# A minibinder against a YlxR domain-containing protein

An arginine flanked by glycines marked the binding site on the target, a YlxR domain-containing protein. Other arginines surrounded it, making this a strongly basic surface.

Target sequence: MKQRKVPLRKCIVTQEMRPKSELVRIVRTPEGEVELDLTGKKNGRGAYLSNSEECFLEAKKKDSISRHLQVKLTEEQYDQLEIERKKGRK

Starting binder, 90 residues: HQQQRERNLRIRRRAFRLMKRFLRRRLRKHGSKLAKKLLRKLEKAKSIDELMNFIAKNLDELIKVGGPNRDNIVYDQNGNPLGFSAQVDQ

Here is the predicted structure of the unmutated complex.
């Protein structure tokens, strides 16, 4: 019981609290662009998702990012975000 | 139980104080008419729940003044807010 307070963030898809290292931030910038935010420092409305293919697939099925960021994403945009997520894992 | 409830209340009261002070400092530093309007609304919040509601309702305006938004809030494993990422992740 030595580790009691690890800062967590909520995944918008699973609603589970997870450490930042297990999540990926998607941001809607002030200009209206929706993109991955690998640093967590991009300005805009953000959403955290679990860093997994399963989570991004579920988000695409349920259109979770559109609802959370109040913007309409196409299926192509969801696919592109997943491609970029995989690249960022290097 | 009652002990866990009291601990959660203490955590929430601390989070309220820390987050409200953080936002107040940021808004004062920015100093614009918009920041001053937001500051007046901020001072009306008297609890963590009211503060979270203020952030949610004024999200787009807070982004314009470079303030943290709701996706920058971190939590403990019981779902209590702890503060903004900049305050907690240091």
């Amino acid at each position: 019981m030595k580790q009691r307070k690890v800062p967590l963030r909520k995944c918008i898809v699973t609603q589970e609290m997870r450490p930042k290292s297990e999540l990926v931030r998607i941001v809607r910038t002030p200009e209206g662009e929706v993109e991955l935010d690998l640093t967590g420092k991009k300005n805009g409305r953000g959403a955290y998702l679990s860093n997994s293919e399963e989570c991004f697939l579920e988000a695409k099925k349920k259109d979770s990012i559109s609802r959370h960021l109040q913007v309409k994403l196409t299926e192509e945009q969801y696919d592109q975000l997943e491609i970029e997520r995989k690249k960022g894992r290097k | 139980h009652q002990q866990q409830r009291e601990r959660n209340l203490r955590i929430r009261r601390r989070a309220f104080r820390l987050m409200k002070r953080f936002l107040r400092r940021r808004l004062r530093k920015h100093g614009s008419k918009l920041a001053k309007k937001l500051l007046r609304k901020l001072e009306k919040a008297k609890s963590i729940d009211e503060l979270m509601n203020f952030i949610a309702k004024n999200l787009d305006e807070l982004i314009k003044v470079g303030g943290p938004n709701r996706d920058n809030i971190v939590y403990d494993q019981n779902g209590n807010p702890l503060g903004f990422s900049a305050q907690v992740d240091q």

That arginine, target R45, met the binder's third helix, while a binder loop lay near target R25 and a short binder strand paired with target L8. Each step made one or two swaps in the template, meaning the best binder so far. All structures and binding changes were computed, and none was checked by experiment.

## The third helix, the strand and the tail

Step 1 combined I63->N and D89->E. In the third helix, I63 had rested against target G44 and R45, and in the tail, D89 had formed a salt bridge with target R9. Incorporating the pair was predicted to reduce affinity. The variant could not be placed reliably on the target, and neither swap could be blamed alone.

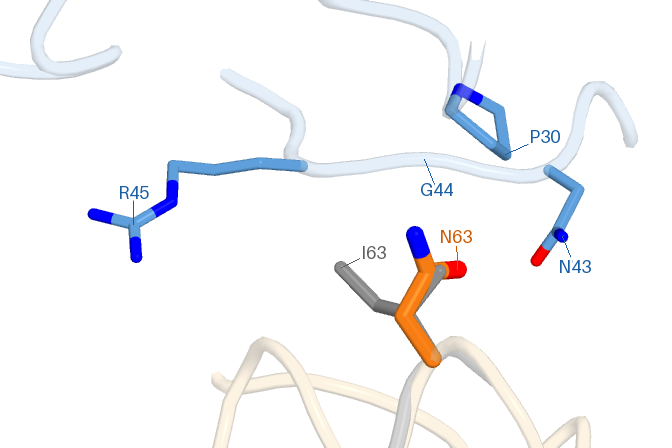
I63->N near target G44 and R45, with the old side chain gray, the new one orange and target residues blue. These views use one predicted model apiece and draw its polar contacts as dashes; a bond that most other predictions lack is treated as absent in the text.

Step 2 made I63->Q alone, replacing the same contact with target G44 and R45. Versus the template, this was probably the weaker binder. No dependable pose emerged, but a polar amide may cover a glycine and an arginine's hydrocarbon stem less well than isoleucine does.

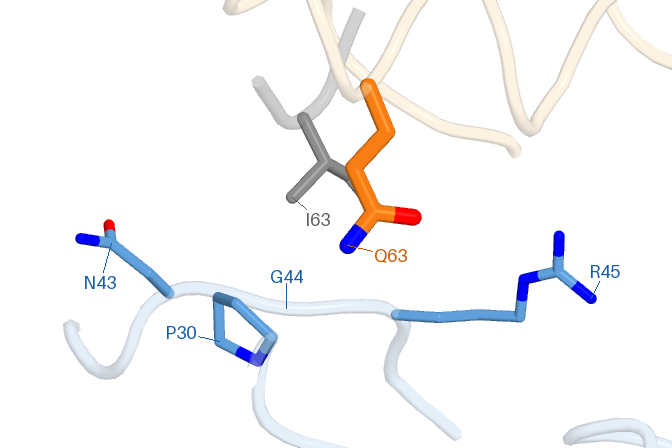
I63->Q near target P30, N43, G44 and R45.

Step 3 paired D60->W with Y75->Q. Helix residue D60 had salt-bridged target R28 and R45, while strand residue Y75 had touched target M17 and shared a backbone hydrogen bond with L8. Predicted binding was judged worse than the template's. The new contacts were uncertain, though losing an acid between two arginines was a plausible cost.

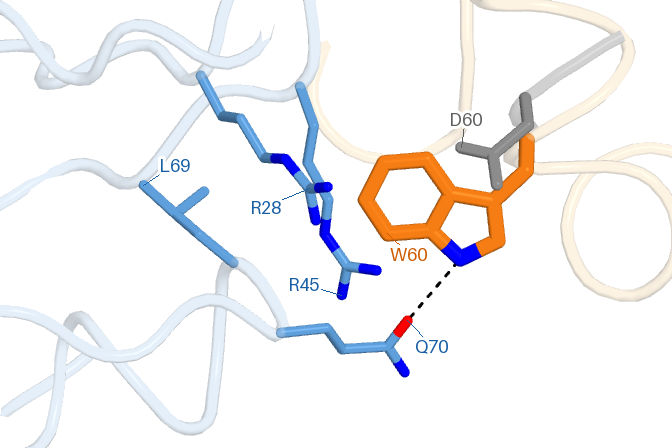
D60->W near target R28 and R45.

In step 4, D89->W replaced the tail's partner for target R9. The prediction: a worse binder. Its position was unresolved, but tryptophan cannot form a salt bridge, which suggested that the charge mattered.

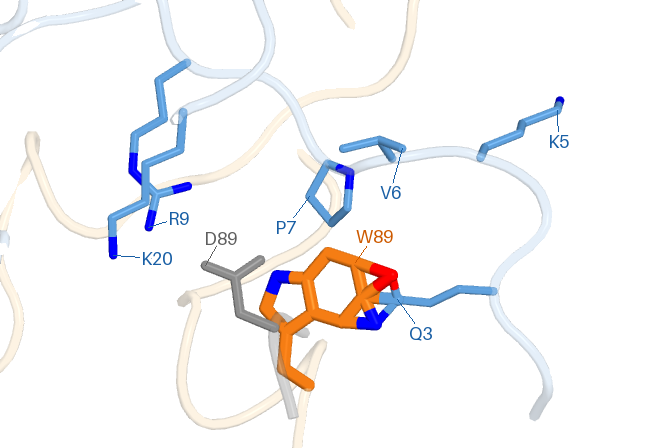
D89->W near target P7, R9 and K20.

Step 5 made V74->I in the strand and S85->Q in the tail. V74 had lain against target P7 and R9, and S85 had hydrogen-bonded to R9. Incorporating both was expected to lower affinity. Longer side chains may have crowded that arginine, although there was no trustworthy pose to show it.

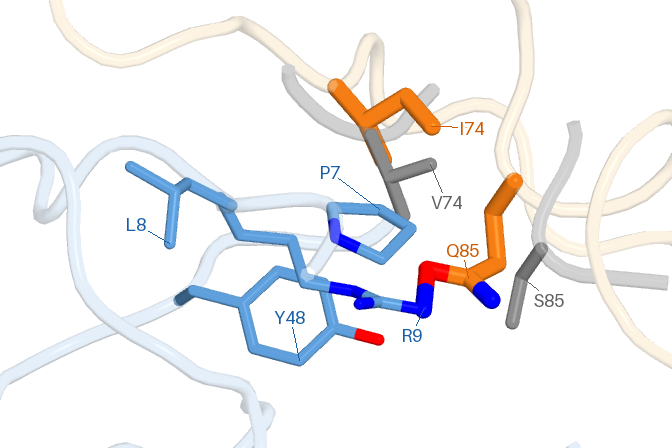
V74->I and S85->Q near target P7 and R9.

Step 6 tried D60->Y with Y75->V, replacing the acid between target R28 and R45 and the ring against target M17. The variant was probably a weaker binder than the template. Its placement was unclear, but as in step 3, the lost charge, the lost ring or both could have been responsible.

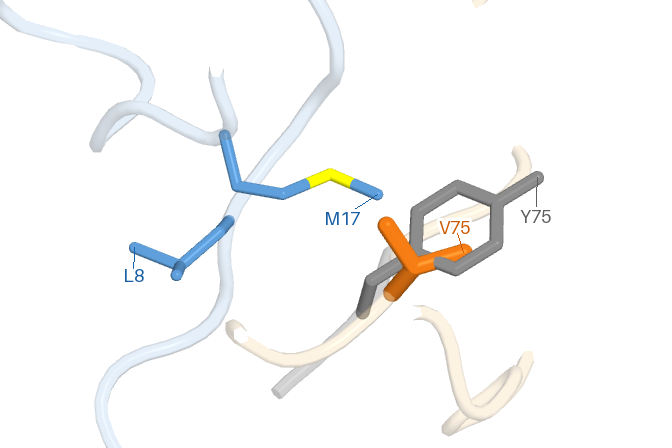
Y75->V near target L8 and M17.

Step 7 changed adjacent strand residues, V74->Y beside target P7 and R9 and Y75->F beside target L8 and M17. Modelled binding was judged worse, with no reliable geometry. The added bulk at 74 was the larger chemical change, but the missing hydroxyl at 75 could also have counted.

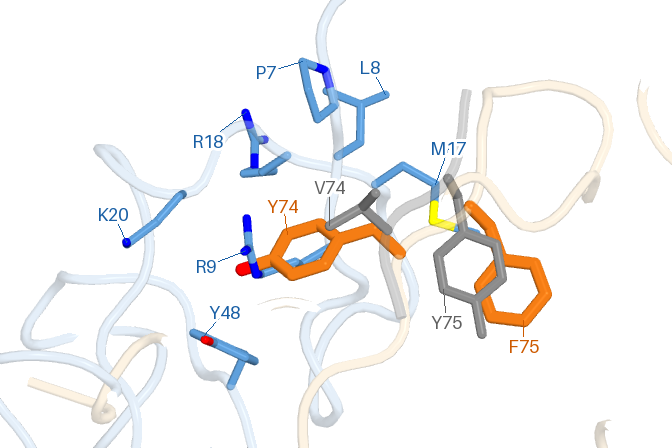
V74->Y and Y75->F near target P7, L8, R9 and M17.

Step 8 joined L59->H, where the helix leaned on target R45, with G79->S, where a loop grazed target M17. The computed result: a worse binder. No pose was convincing. Histidine may have suited the arginine's stem poorly, or the loop may have needed glycine's flexibility. The starting design remained the template.

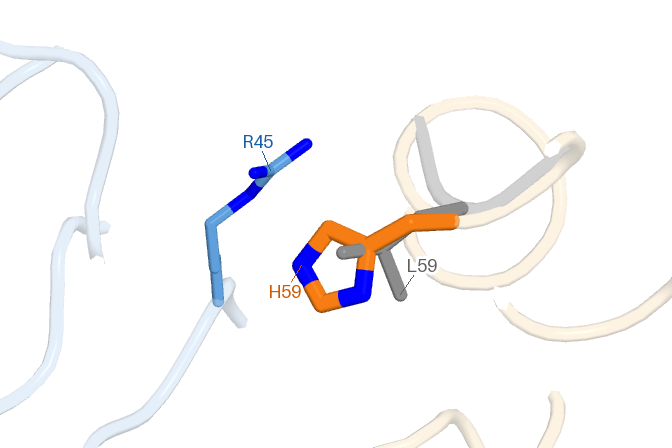
L59->H near target R45.

## The loop facing target R25

Step 9 made N69->Y at a loop residue that had only brushed target R25 and G44. Incorporating it was predicted to leave affinity about the same, so the template was kept. The tyrosine merely skimmed R25, and its ring apparently found little to grip.

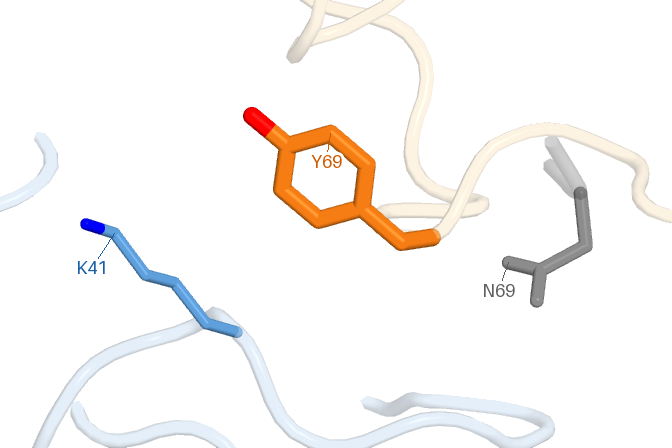
N69->Y near target K41.

Step 10 made N72->D at a loop position with no lasting target contact. Versus the template, this was probably the stronger binder, and it became the new template. D72 formed a salt bridge with target R25, while binder V74 lost its contact with target R9. Aspartate is nearly the same shape as asparagine, so the gain likely came from its charge.

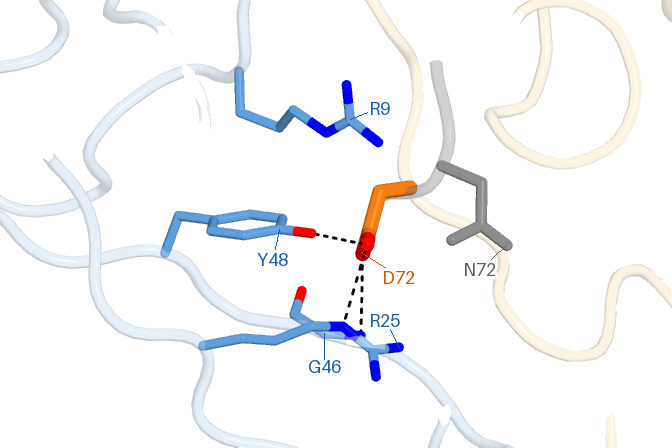
N72->D near target R9, R25, G46 and Y48.

Step 11 combined N69->T, at a glancing contact with target G44, and D72->S, at the bridge to target R25. Against the updated template, predicted binding was judged worse. The contacts could not be resolved, but serine's lack of charge offered a possible reason.

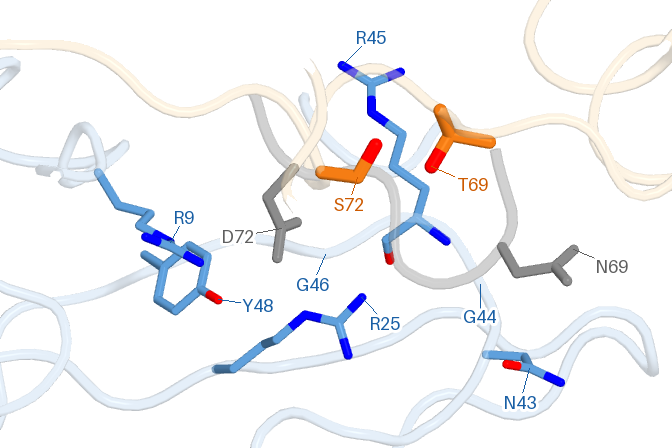
N69->T and D72->S near target R25, G44 and G46.

Step 12 paired D71->W with Y75->V. In this template D71 lay only lightly against target R25 and G44, and Y75 still met target L8 and M17. The prediction: a far worse binder. No credible pose was found. Tryptophan may have been too large for the loop, though its effect was inseparable from the strand swap.

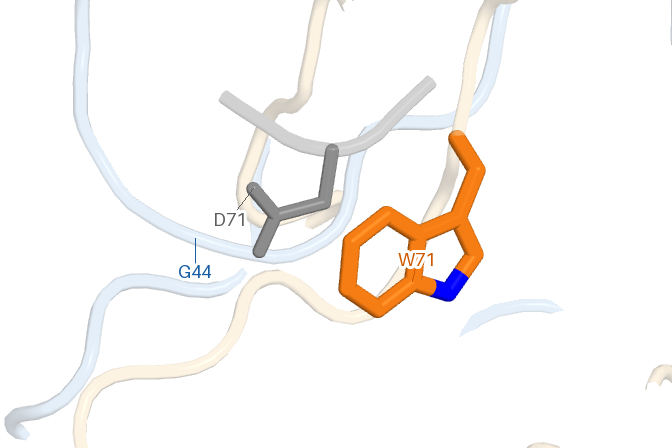
D71->W near target G44.

## The helices and their neighbours

Step 13 made I11->R in the first helix, at a residue without a consistent target contact. Incorporating it was not expected to alter affinity much, and it was not kept. The arginine found no steady partner either, which probably explained the tie, although binder D71 gained a contact with target R45.

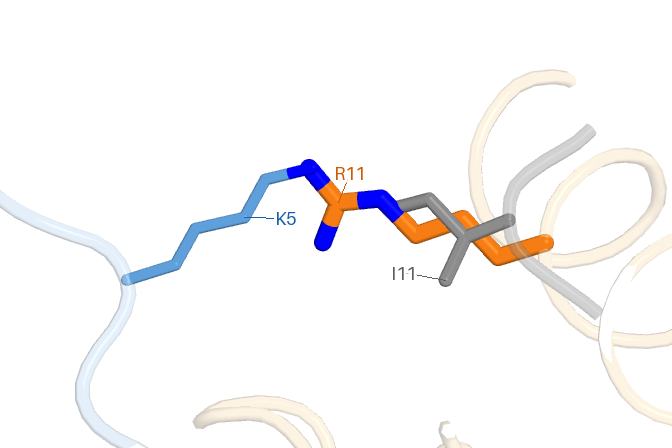
I11->R near target K5.

Step 14 combined I63->W and D76->L. I63 had no persistent contact in this template, and strand residue D76 just reached target L8 and M17. The variant was probably the weaker binder. Its pose was uncertain, and the sparse earlier contacts did not explain the loss.

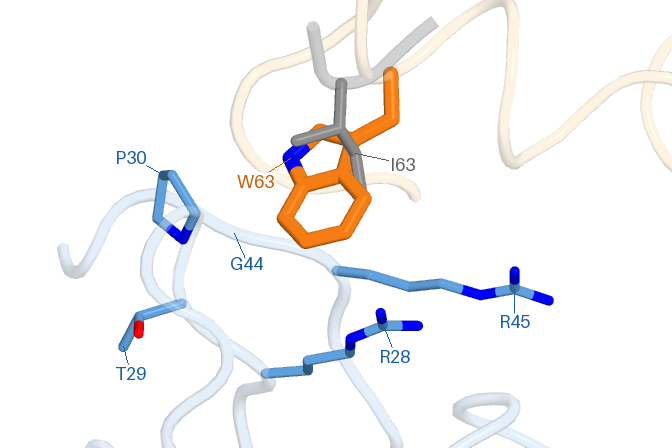
I63->W near target R28, P30, G44 and R45.

Step 15 made L59->E, where leucine had rested on target R45, and N69->S, where asparagine had grazed target G44. Computed binding was judged better, and both swaps entered the template. E59 still lay along R45 and added a salt bridge to it, while S69 lightly touched target G46. Binder R70 now met target H68 and hydrogen-bonded to its backbone, and binder V74 regained target R9. Glutamate plausibly suited both the stem and the charged tip of R45, but neither swap was tested alone.

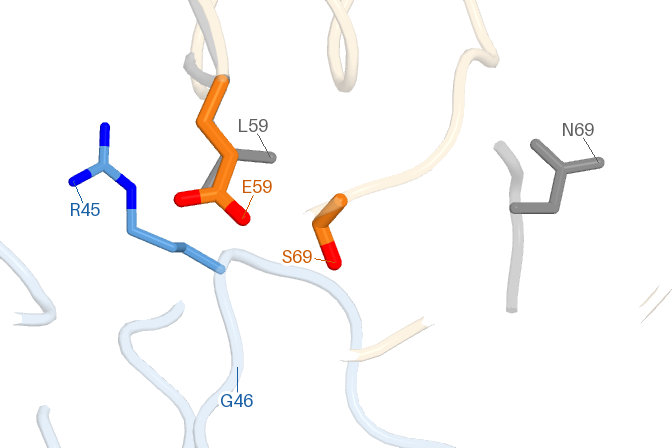
L59->E and N69->S near target R45 and G46.

## The surface around target R45, G46 and H68

Step 16 paired D71->T with V74->A. D71 now salt-bridged target R25 and sat against G46 and Y48, and V74 covered target P7 and R9. The modelled outcome: a worse binder.

The pose shifted, with T71 hydrogen-bonding to the backbone of target G46 and touching A47 and H68, while A74 kept only target R9. Binder D72 picked up target R25 and G46, but D60 traded its bridge to target R28 for a hydrogen bond to target Q70, and binder R70 lost its bond to target H68. The new contacts apparently did not repay the losses.

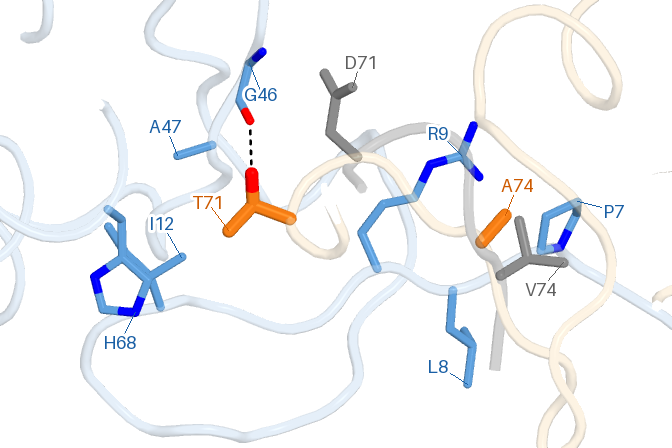
D71->T and V74->A near target P7, R9, G46, A47 and H68.

Step 17 made R70->I. This loop arginine had touched target H68 and bonded to its backbone, while sitting near the like charge of target R45. Incorporating isoleucine was predicted to reduce affinity sharply.

I70 held no steady contact, binder D71 exchanged its bridge to target R25 for a hydrogen bond to target H68, and binder Y75 lost a contact with target K10. Binder I63 regained target G44. The branched side chain may have rearranged the loop at a cost greater than any relief from charge repulsion.

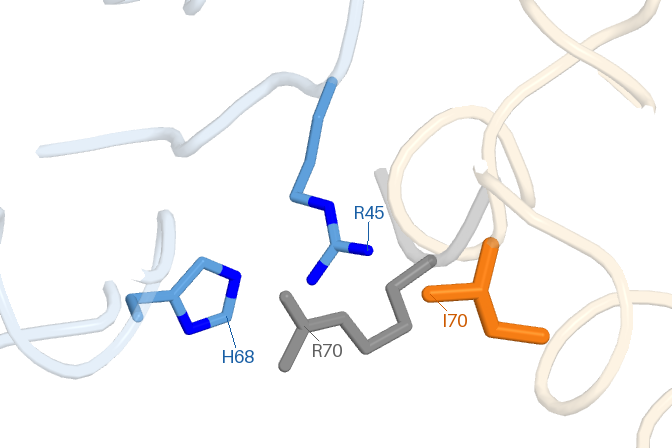
R70->I near target R45 and H68.

Step 18 combined E59->Y, at the bridge to target R45, with Y75->Q, at the residue meeting target L8, K10 and M17. Predicted binding was judged far worse. The variant had no reliable placement, but it may have weakened the helix and strand contacts together.

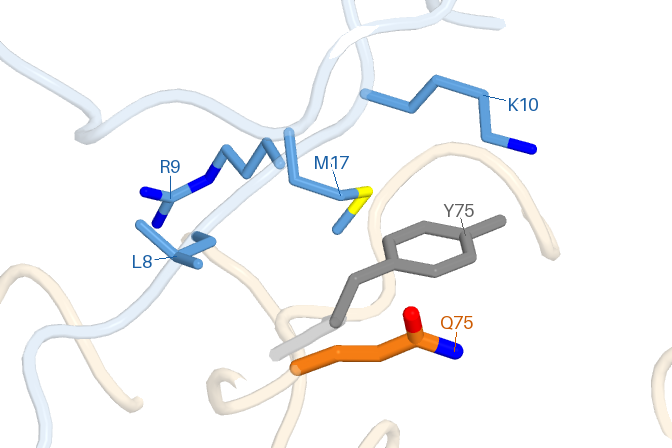
Y75->Q near target L8, K10 and M17.

Step 19 made R70->Y and D72->Q. R70 had engaged target H68 close to target R45, and D72 no longer had a steady partner in this template. The prediction: a better binder, so both swaps were kept.

Y70 made no lasting contact, while Q72 hydrogen-bonded to the backbone of target G40. Binder S69 and D71 gained bonds to the backbones of target G46 and A47, respectively. Binder I63 settled on target G44, and Y75 left target K10. Glutamine's reach and reduced repulsion may both have helped, but their shares were unknown. Contact with target H68 was apparently dispensable in this combination.

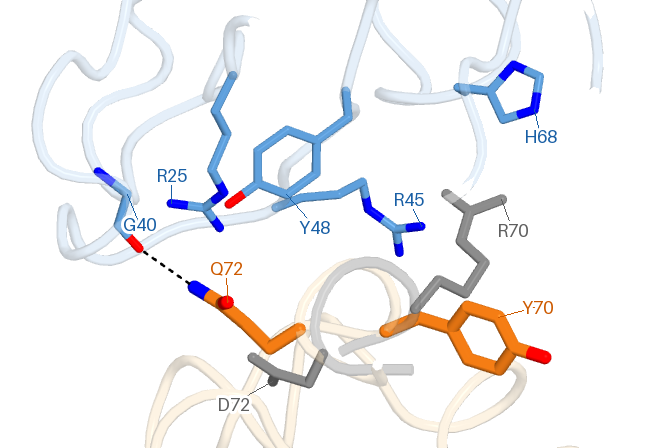
R70->Y and D72->Q near target R25, G40, R45 and H68.

## The whole interface

The best design came from step 19 and carried L59->E, N69->S, R70->Y and N72->Q. It was predicted to bind far better than the start, with a confidently modelled interface.

Final sequence: HQQQRERNLRIRRRAFRLMKRFLRRRLRKHGSKLAKKLLRKLEKAKSIDELMNFIAKNEDELIKVGGPSYDQIVYDQNGNPLGFSAQVDQ

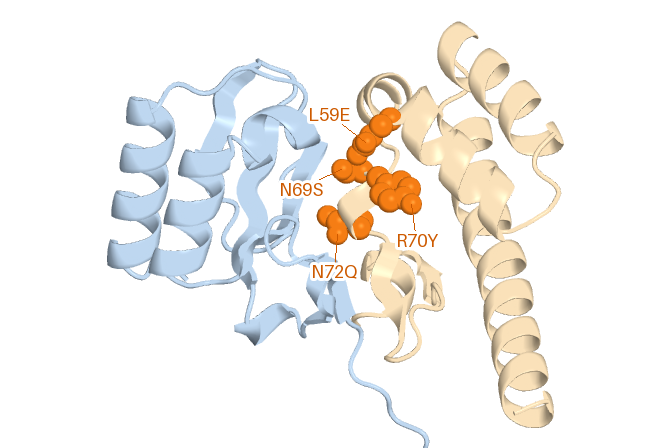
The final complex, with the target pale blue, the binder pale orange and side chains that differ from the start as orange spheres.

On the binder's third helix, the predictions favored acids facing arginines, with E59 at target R45 and D60 between target R28 and R45, alongside a compact hydrophobic I63. In the loop, they favored D71 paired with target R25, and polar S69 and Q72 reaching the target backbone. Position 70 depended on context, since isoleucine fared badly and tyrosine was tested only with Q72.

Along the strand and tail, the preferred designs kept a small V74 against target P7 and R9, an aromatic Y75 at target L8 and M17, and S85 and D89 bonded to target R9. The predictions disfavored aromatics in place of the acids at 59, 60, 71 and 89, polar or oversized residues at 63, and changes at 74 and 75, although much of that evidence came from paired swaps.